# Substitutions in a minibinder against a DUF4363 family protein

The target was a DUF4363 family protein from Eubacterium.

Target sequence: MKRIWIAVALLIISAGLCTYEQIYIEDFCDKVVYMTEHEDADGIKELWKKKNDVIYIFSEHDMVDDLAVSIEQLDSKSGEKQKEALAEIRALTYAYHENQRITLSNIF

Starting binder sequence: MLNIVTIINTKILEYLVYELIEIKKEGEEEGMDEEDEKLLEIMVPIAIILIKQNIQMIANQLHHQ

Folding the sequences together gives this model.
Amino acid sequence: MKRIWIAVALLIISAGLCTYEQIYIEDFCDKVVYMTEHEDADGIKELWKKKNDVIYIFSEHDMVDDLAVSIEQLDSKSGEKQKEALAEIRALTYAYHENQRITLSNIF
Amino acid sequence: MLNIVTIINTKILEYLVYELIEIKKEGEEEGMDEEDEKLLEIMVPIAIILIKQNIQMIANQLHHQ
Repeated sequence: MKRIWIAVALLIISAGLCTYEQIYIEDFCDKVVYMTEHEDADGIKELWKKKNDVIYIFSEHDMVDDLAVSIEQLDSKSGEKQKEALAEIRALTYAYHENQRITLSNIF
Repeated sequence: MLNIVTIINTKILEYLVYELIEIKKEGEEEGMDEEDEKLLEIMVPIAIILIKQNIQMIANQLHHQ
């Protein structure tokens, strides 16, 4: 009895970690995409300030660095240049999401 | 660089597989309640799925580098 309940606890912990990580990344990516579509450059910067530490913990740093640089450069851009920067951030966010995602189709 | 959470979770899953194998061996030798046997039959496929997901995430991170 004791061994099987240890195994149950380990399974729950492992599944919880995987689930939490995927939900966190998906939520972050959805928010960034939404803000790029609404031209909310200030919102993206505030979101990044709040979340960057956790995103770096969950992610390989080289994959996140390009996104981080593009977000930091938003302040130096306006008008059409800012729209181009927001589109680049959106594309980088899609690429980041796909690289971090695990699906059953990728396994099989 | 590998994700620290993925590395820790892989270690947890390795120990889980070891425990599941030992529980199955003890059940074959000493007998096992039907409910415990059904629980074990549910847990093994879930553990395999989680292991495959973690291995794929590690592979993606290593390939990107």

All structures and binding outcomes were predicted by computation, and none was measured experimentally.

## Asparagine 3 to isoleucine

In the starting design, the initial lead, binder Asn3 sat in a loop, resting against target Phe58 and hydrogen bonding to its backbone. Predicted binding by the isoleucine variant trailed that of the lead, and the substitution was dropped.

The variant could not be placed reliably on the target, so its contacts offered no explanation. An isoleucine side chain cannot form hydrogen bonds, which may have mattered beside the target backbone.

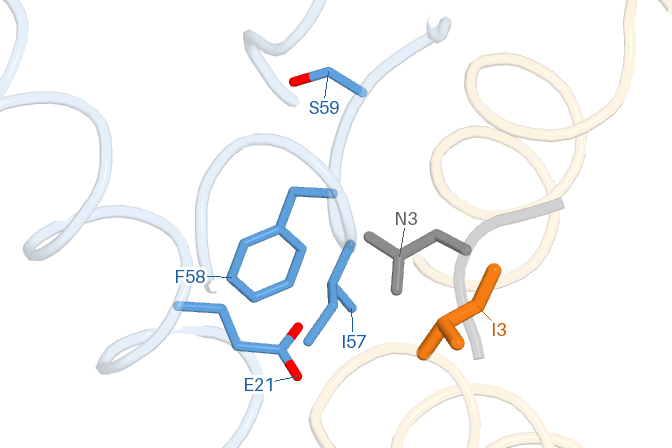
Binder asparagine 3 (gray) to isoleucine (orange), with target Glu21, Ile57, Phe58 and Ser59 in blue. In every panel, a dashed line is a polar contact in that particular model; some don't hold up in repeat predictions, and the text doesn't count them.

## Glutamine 53 to tyrosine

Gln53, in the binder's second helix, touched target Ile102. With tyrosine there, the complex was predicted to be far tighter, and this variant became the current lead.

Tyr53 lay against target Cys18, Gln22, Ile102 and Ile107 and hydrogen bonded to Glu21 and Gln22. Elsewhere, the binder's N-terminus gained contacts, while its first helix lost some packing at target Ser14 and Leu17. A larger nonpolar surface probably suited the two target isoleucines better than an amide did.

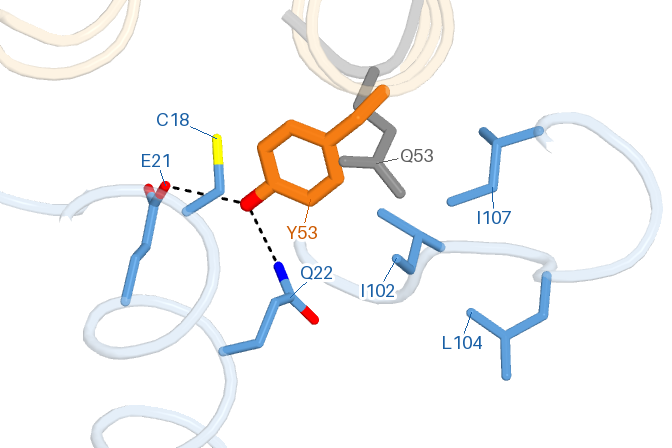
Glutamine 53 to tyrosine, with target Cys18, Glu21, Gln22, Ile102 and Ile107.

## Isoleucine 12 to tryptophan

Ile12, in the binder's first helix, leaned on target Leu10. When tryptophan was examined here, the prediction was reduced binding, so isoleucine stayed.

Trp12 reached target Ile13 as well as Leu10, but binder Leu50 lost contact with target Leu11. The bulky ring may have disturbed the seating of the helices enough to outweigh its added contact.

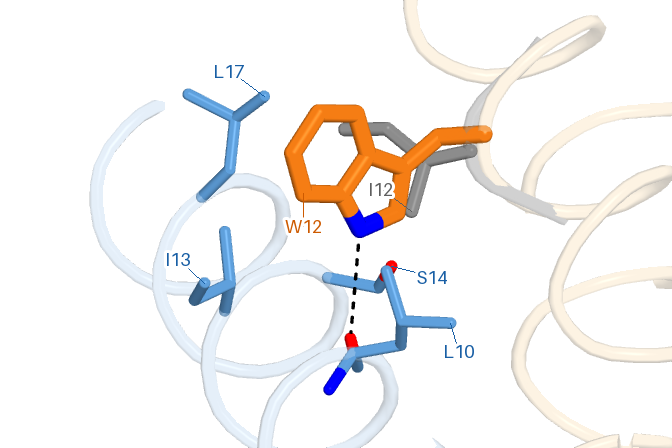
Isoleucine 12 to tryptophan, with target Leu10, Ile13, Ser14 and Leu17.

## Leucine 16 to valine

Leu16, a turn farther along the binder's first helix, covered target Ala7, Leu10 and Leu11. Valine registered as making little difference to predicted affinity and was not adopted.

The shorter side chain only grazed those residues, while binder Tyr15 gained contacts with target Ile6 and Leu10 and a few other contacts lapsed. The neighboring tyrosine may have made up for the looser fit.

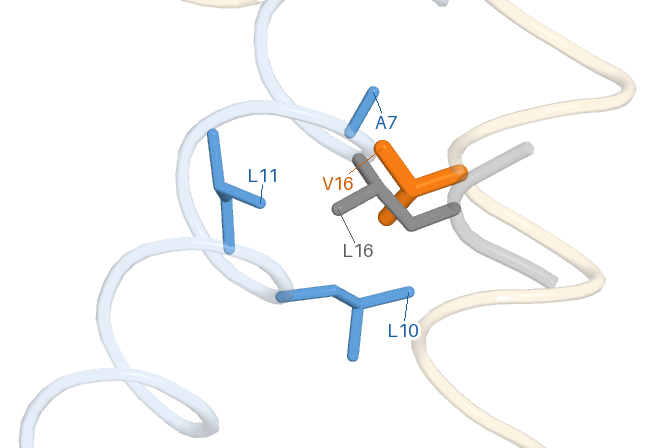
Leucine 16 to valine, with target Ala7, Leu10 and Leu11.

## Asparagine 3 to serine

In the current lead, binder Asn3 touched target Phe58 and Ser59 and hydrogen bonded to the Phe58 backbone. Predicted binding by the serine variant far surpassed that of the lead, and Ser3 was carried forward with Tyr53.

Serine preserved these interactions, and a new hydrogen bond joined the backbones of binder Val5 and target Ile57. The smaller polar side chain plausibly let the two main chains approach more closely.

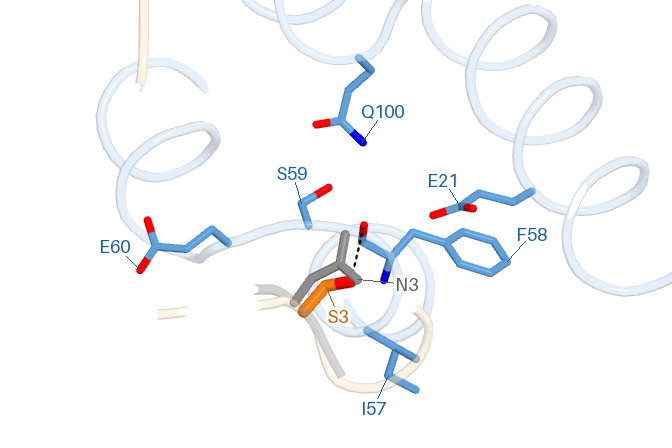
Asparagine 3 to serine, with target Ile57, Phe58, Ser59 and Glu60.

## Leucine 50 to lysine

Leu50, in the binder's second helix, nestled against target Leu11, Ser14, Ala15 and Cys18. The lysine variant was modelled to bind less tightly than the current lead and was set aside.

Lys50 retained only the contact with target Ser14, and binder Tyr53 lost its hydrogen bond to target Glu21. This largely nonpolar stretch of target helix probably offered little to repay the cost of drawing a charged group out of water.

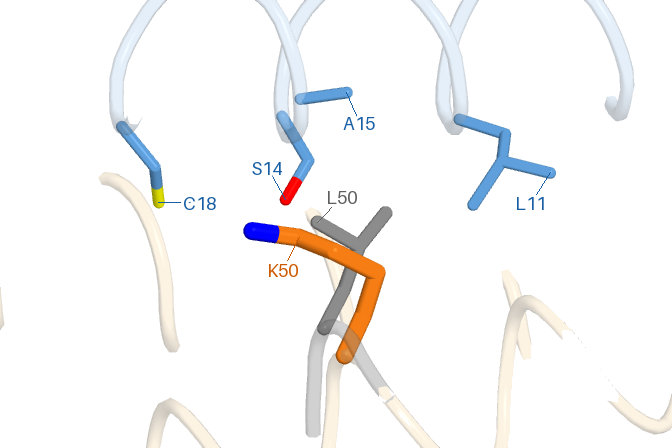
Leucine 50 to lysine, with target Leu11, Ser14, Ala15 and Cys18.

## Serine 3 to tryptophan

Binder Ser3 lay against target Phe58 and Ser59, with a hydrogen bond to the Phe58 backbone. For tryptophan, the prediction was greatly reduced binding, and serine was retained.

Trp3 touched only target Ser59. Both the bond to target Phe58 and the backbone bond between binder Val5 and target Ile57 disappeared, suggesting that the large ring held the chains apart where serine had let them meet.

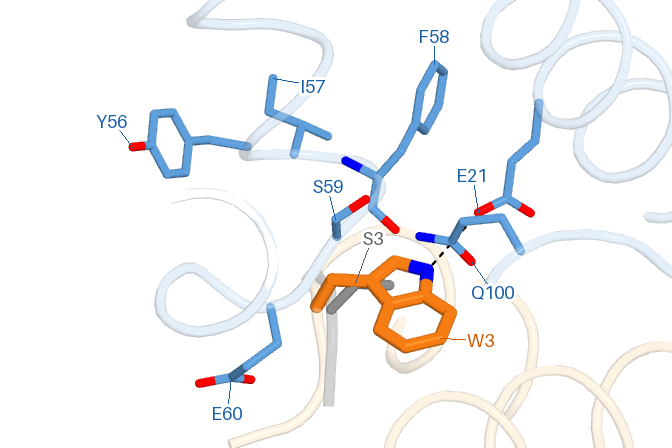
Serine 3 to tryptophan, with target Tyr56, Ile57, Phe58, Ser59 and Glu60.

## Tyrosine 15 to glutamine

Tyr15, in the binder's first helix, made only glancing contact with target Leu10. Glutamine was judged roughly neutral for predicted affinity, and the current lead stood.

Gln15 settled against target Leu10 without altering other contacts. Since two quite different side chains served about equally, this position probably contributed little to the interface.

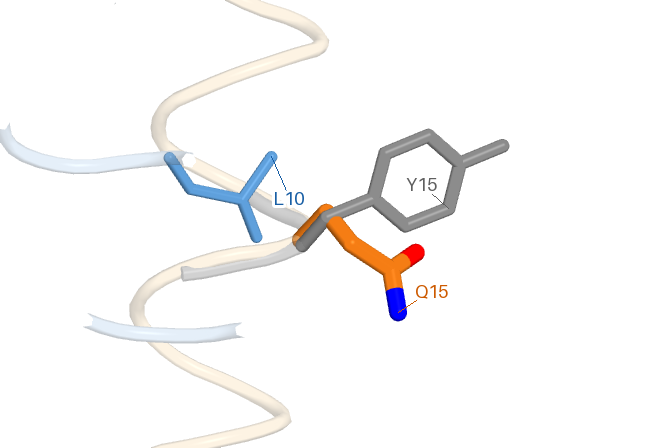
Tyrosine 15 to glutamine, with target Leu10.

## Lysine 52 to leucine

Lys52, in the binder's second helix, rested on target Ile107. Computed binding by the leucine variant fell behind that of the current lead, so lysine was kept.

Leu52 found no stable partner, and contacts were also lost between binder Ile49 and target Phe108 and between binder Tyr53 and target Ile107. Lysine's long, flexible hydrocarbon stem may have reached a surface that the shorter, branched leucine could not.

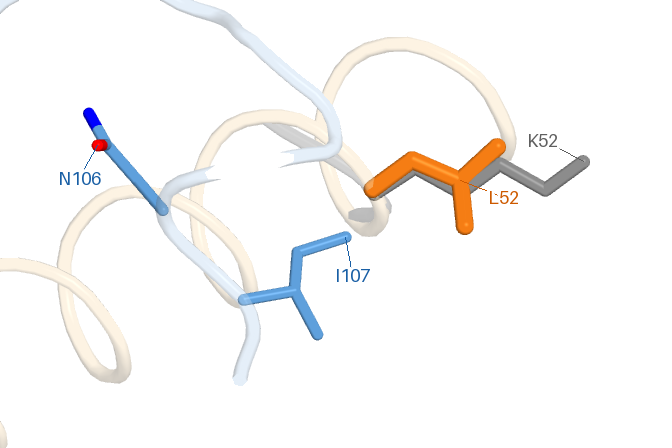
Lysine 52 to leucine, with target Asn106 and Ile107.

## Valine 5 to tyrosine

Val5, near the start of the binder's first helix, touched target Ile57 and Phe58 and shared a backbone hydrogen bond with Ile57. The tyrosine variant was predicted to bind about as tightly as the current lead and was not taken forward.

Tyr5 kept those interactions and extended to target Leu17 and Glu21, but binder Ser3 lost its packing against target Phe58. The gains and the loss may have cancelled.

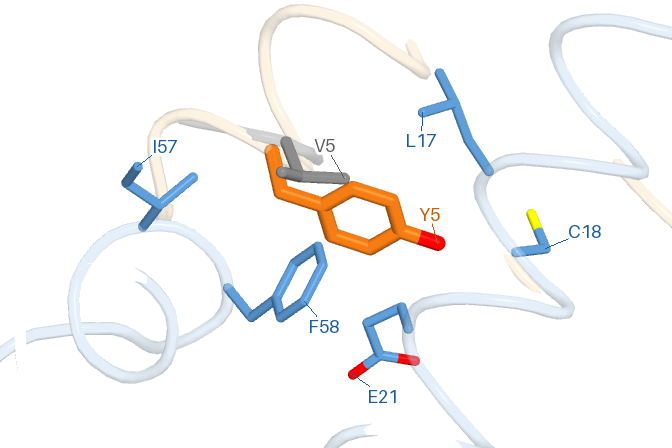
Valine 5 to tyrosine, with target Leu17, Glu21, Ile57 and Phe58.

## Glutamate 19 to leucine

Glu19, in the binder's first helix, formed a salt bridge with target Arg3 and touched target Ile6. Trying leucine left predicted binding essentially unchanged, and glutamate remained.

Leu19 lay against target Ile6 and Ala7. The salt bridge was gone, as was the contact of binder Glu22 with target Arg3, while binder Tyr15 gained contact with target Leu10. Nonpolar packing apparently compensated for the lost charge pair.

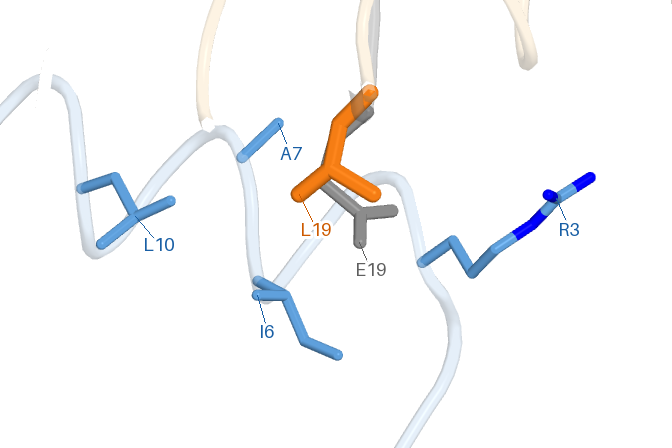
Glutamate 19 to leucine, with target Arg3, Ile6, Ala7 and Leu10.

## Tyrosine 53 to isoleucine

Binder Tyr53 contacted target Cys18, Gln22, Ile102 and Ile107, with hydrogen bonds to Glu21 and Gln22. Isoleucine signalled no appreciable change in predicted affinity, so the current lead kept tyrosine.

Ile53 touched only target Ile102 and Ile107, and binder Ile49 and Leu50 lost some packing. That a side chain without hydrogen bonds could match tyrosine suggested that nonpolar coverage of the two target isoleucines was the main requirement.

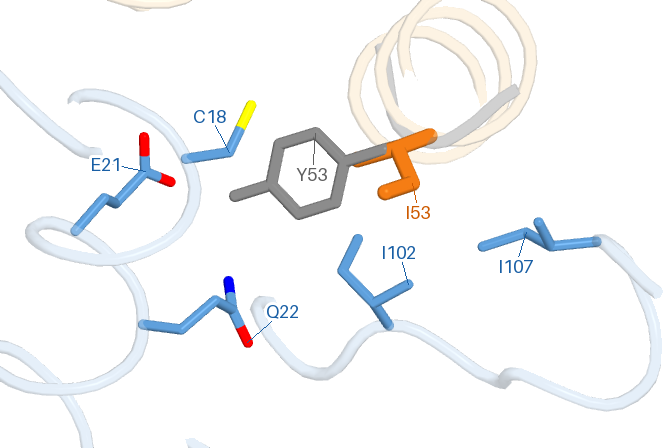
Tyrosine 53 to isoleucine, with target Cys18, Glu21, Gln22, Ile102 and Ile107.

## Lysine 52 to alanine

Binder Lys52, which lay against target Ile107, was next cut back to alanine. Predicted binding by this variant trailed that of the current lead, and it was discarded.

Ala52 made no lasting contact. Binder Ile49 came away from target Ile107 and Phe108, and binder Tyr53 from Ile107. As with leucine, shortening this side chain seemed to loosen the hold on the target's C-terminus.

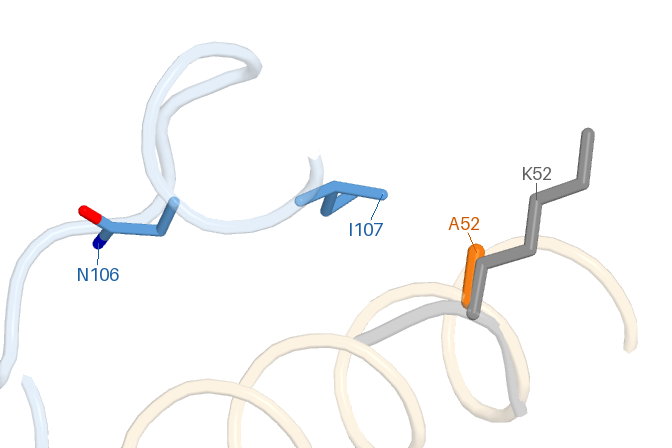
Lysine 52 to alanine, with target Asn106 and Ile107.

## Lysine 52 to valine

Valine was also tried in place of binder Lys52, beside target Ile107. The resulting complex was predicted to be less tight than that of the current lead, and lysine again stayed.

Val52 did not engage the target consistently, although this time the neighboring contacts survived. All three shorter replacements had lost target Ile107, which suggested that reach mattered more here than hydrophobicity. A role for lysine's charge was not excluded.

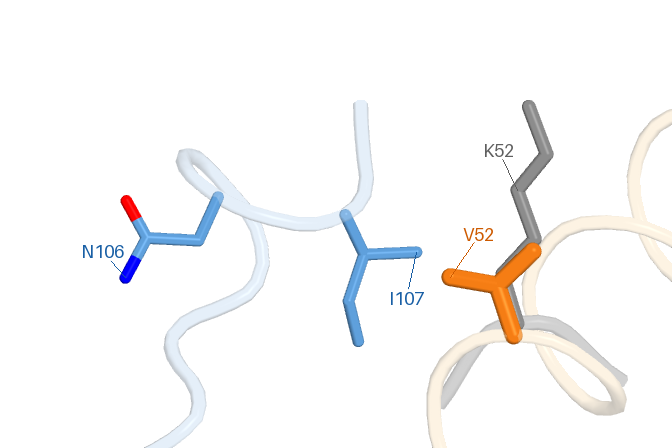
Lysine 52 to valine, with target Asn106 and Ile107.

## Tyrosine 53 to glutamine

Binder Tyr53, which spanned from target Cys18, Glu21 and Gln22 to Ile102 and Ile107, was returned to its starting identity. The prediction for glutamine was reduced binding, so tyrosine was retained.

Gln53 touched target Ile102 and Ile107, while binder Leu50 lost target Cys18 and binder Gln56 lost target Ile102. Isoleucine had touched the same two residues without penalty, so glutamine's polarity was the likelier drawback.

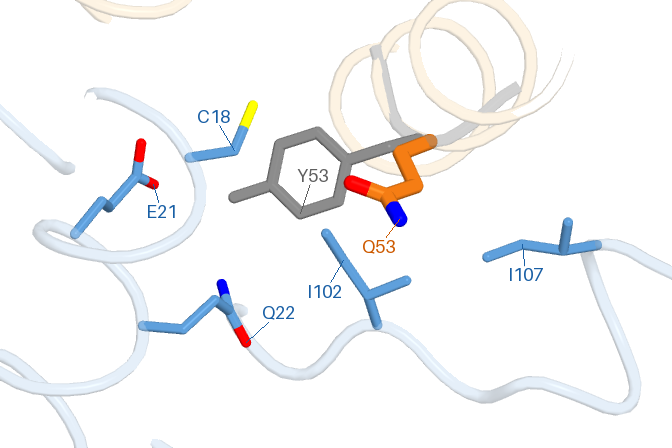
Tyrosine 53 to glutamine, with target Cys18, Glu21, Gln22, Ile102 and Ile107.

## Valine 5 to alanine

Binder Val5 sat against target Ile57 and Phe58, its backbone hydrogen bonded to that of Ile57. Alanine registered a gain in predicted affinity and joined Ser3 and Tyr53 in the current lead.

Ala5 kept the same interactions, while binder Ser3 lost its hydrogen bond to target Phe58, so the contacts did not explain the gain. Alanine favors helices more than the beta-branched valine does and may have steadied the start of the first helix.

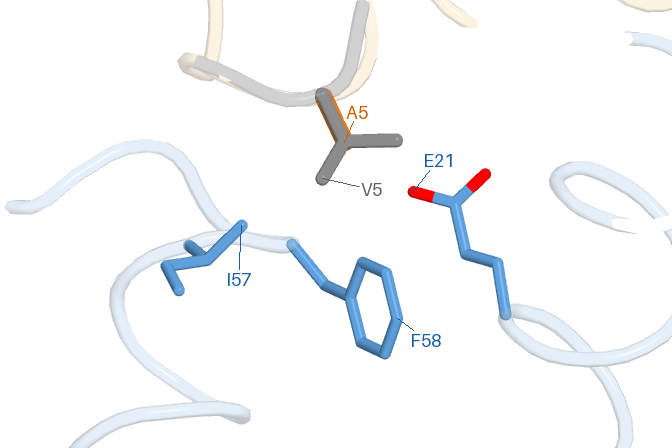
Valine 5 to alanine, with target Glu21, Ile57 and Phe58.

## Leucine 16 to histidine

Binder Leu16 still covered target Ala7, Leu10 and Leu11. Predicted binding by the histidine variant resembled that of the current lead, and leucine was kept.

His16 contacted the same residues and added a hydrogen bond to the backbone of target Ala7, while binder Leu13 regained contact with target Ser14. The cost of burying a more polar ring may have offset these additions.

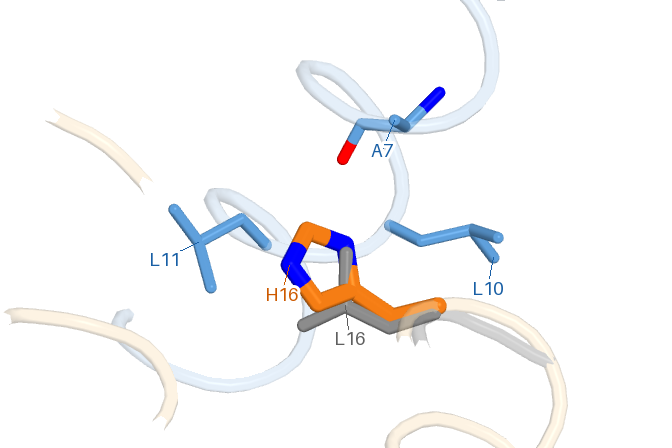
Leucine 16 to histidine, with target Ala7, Leu10 and Leu11.

## The final design

The best design overall combined asparagine 3 to serine, valine 5 to alanine and glutamine 53 to tyrosine. Its predicted binding was far better than that of the starting design, and its interface was modelled with confidence.

Final binder sequence: MLSIATIINTKILEYLVYELIEIKKEGEEEGMDEEDEKLLEIMVPIAIILIKYNIQMIANQLHHQ

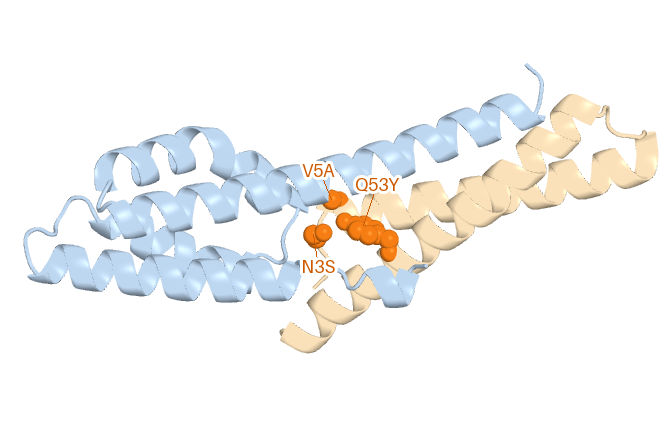
The final complex, with the target in pale blue, the binder in pale orange and the side chains that differ from the start as orange spheres.

## What the target wants from a binder

Beside target Ile57, Phe58 and Ser59, the predictions favored small side chains and close backbone pairing. Serine did best at binder position 3, probably more for its size than for its hydrogen bond, which the final design lacked. Alanine did best at position 5, where tyrosine's wider reach brought no advantage over valine.

Along the binder's second helix, the predictions favored a substantial hydrophobic side chain at position 53, either tyrosine or isoleucine, against target Ile102 and Ile107. They preferred the long lysine at position 52, reaching target Ile107, and leucine over lysine at position 50, facing the target helix from Leu11 to Cys18.

The middle of the binder's first helix was more permissive. Isoleucine was preferred to tryptophan at position 12, but positions 15, 16 and 19 tolerated the substitutions tried. The final model also placed binder Ile23, Leu39, Met43 and Ile46 along the target's largely nonpolar N-terminal helix, and paired acidic binder residues with target Lys2 and Arg3. Binder Gln56 and Asn60 supplied hydrogen bonds to the target segment from Asn99 to Thr103. Apart from Glu19, these supporting residues were not varied, so their importance remained untested.

The predictions argued against bulky hydrophobic residues at binder position 3, a large ring at 12, a positive charge at 50, shorter nonpolar side chains at 52 and a polar amide at 53.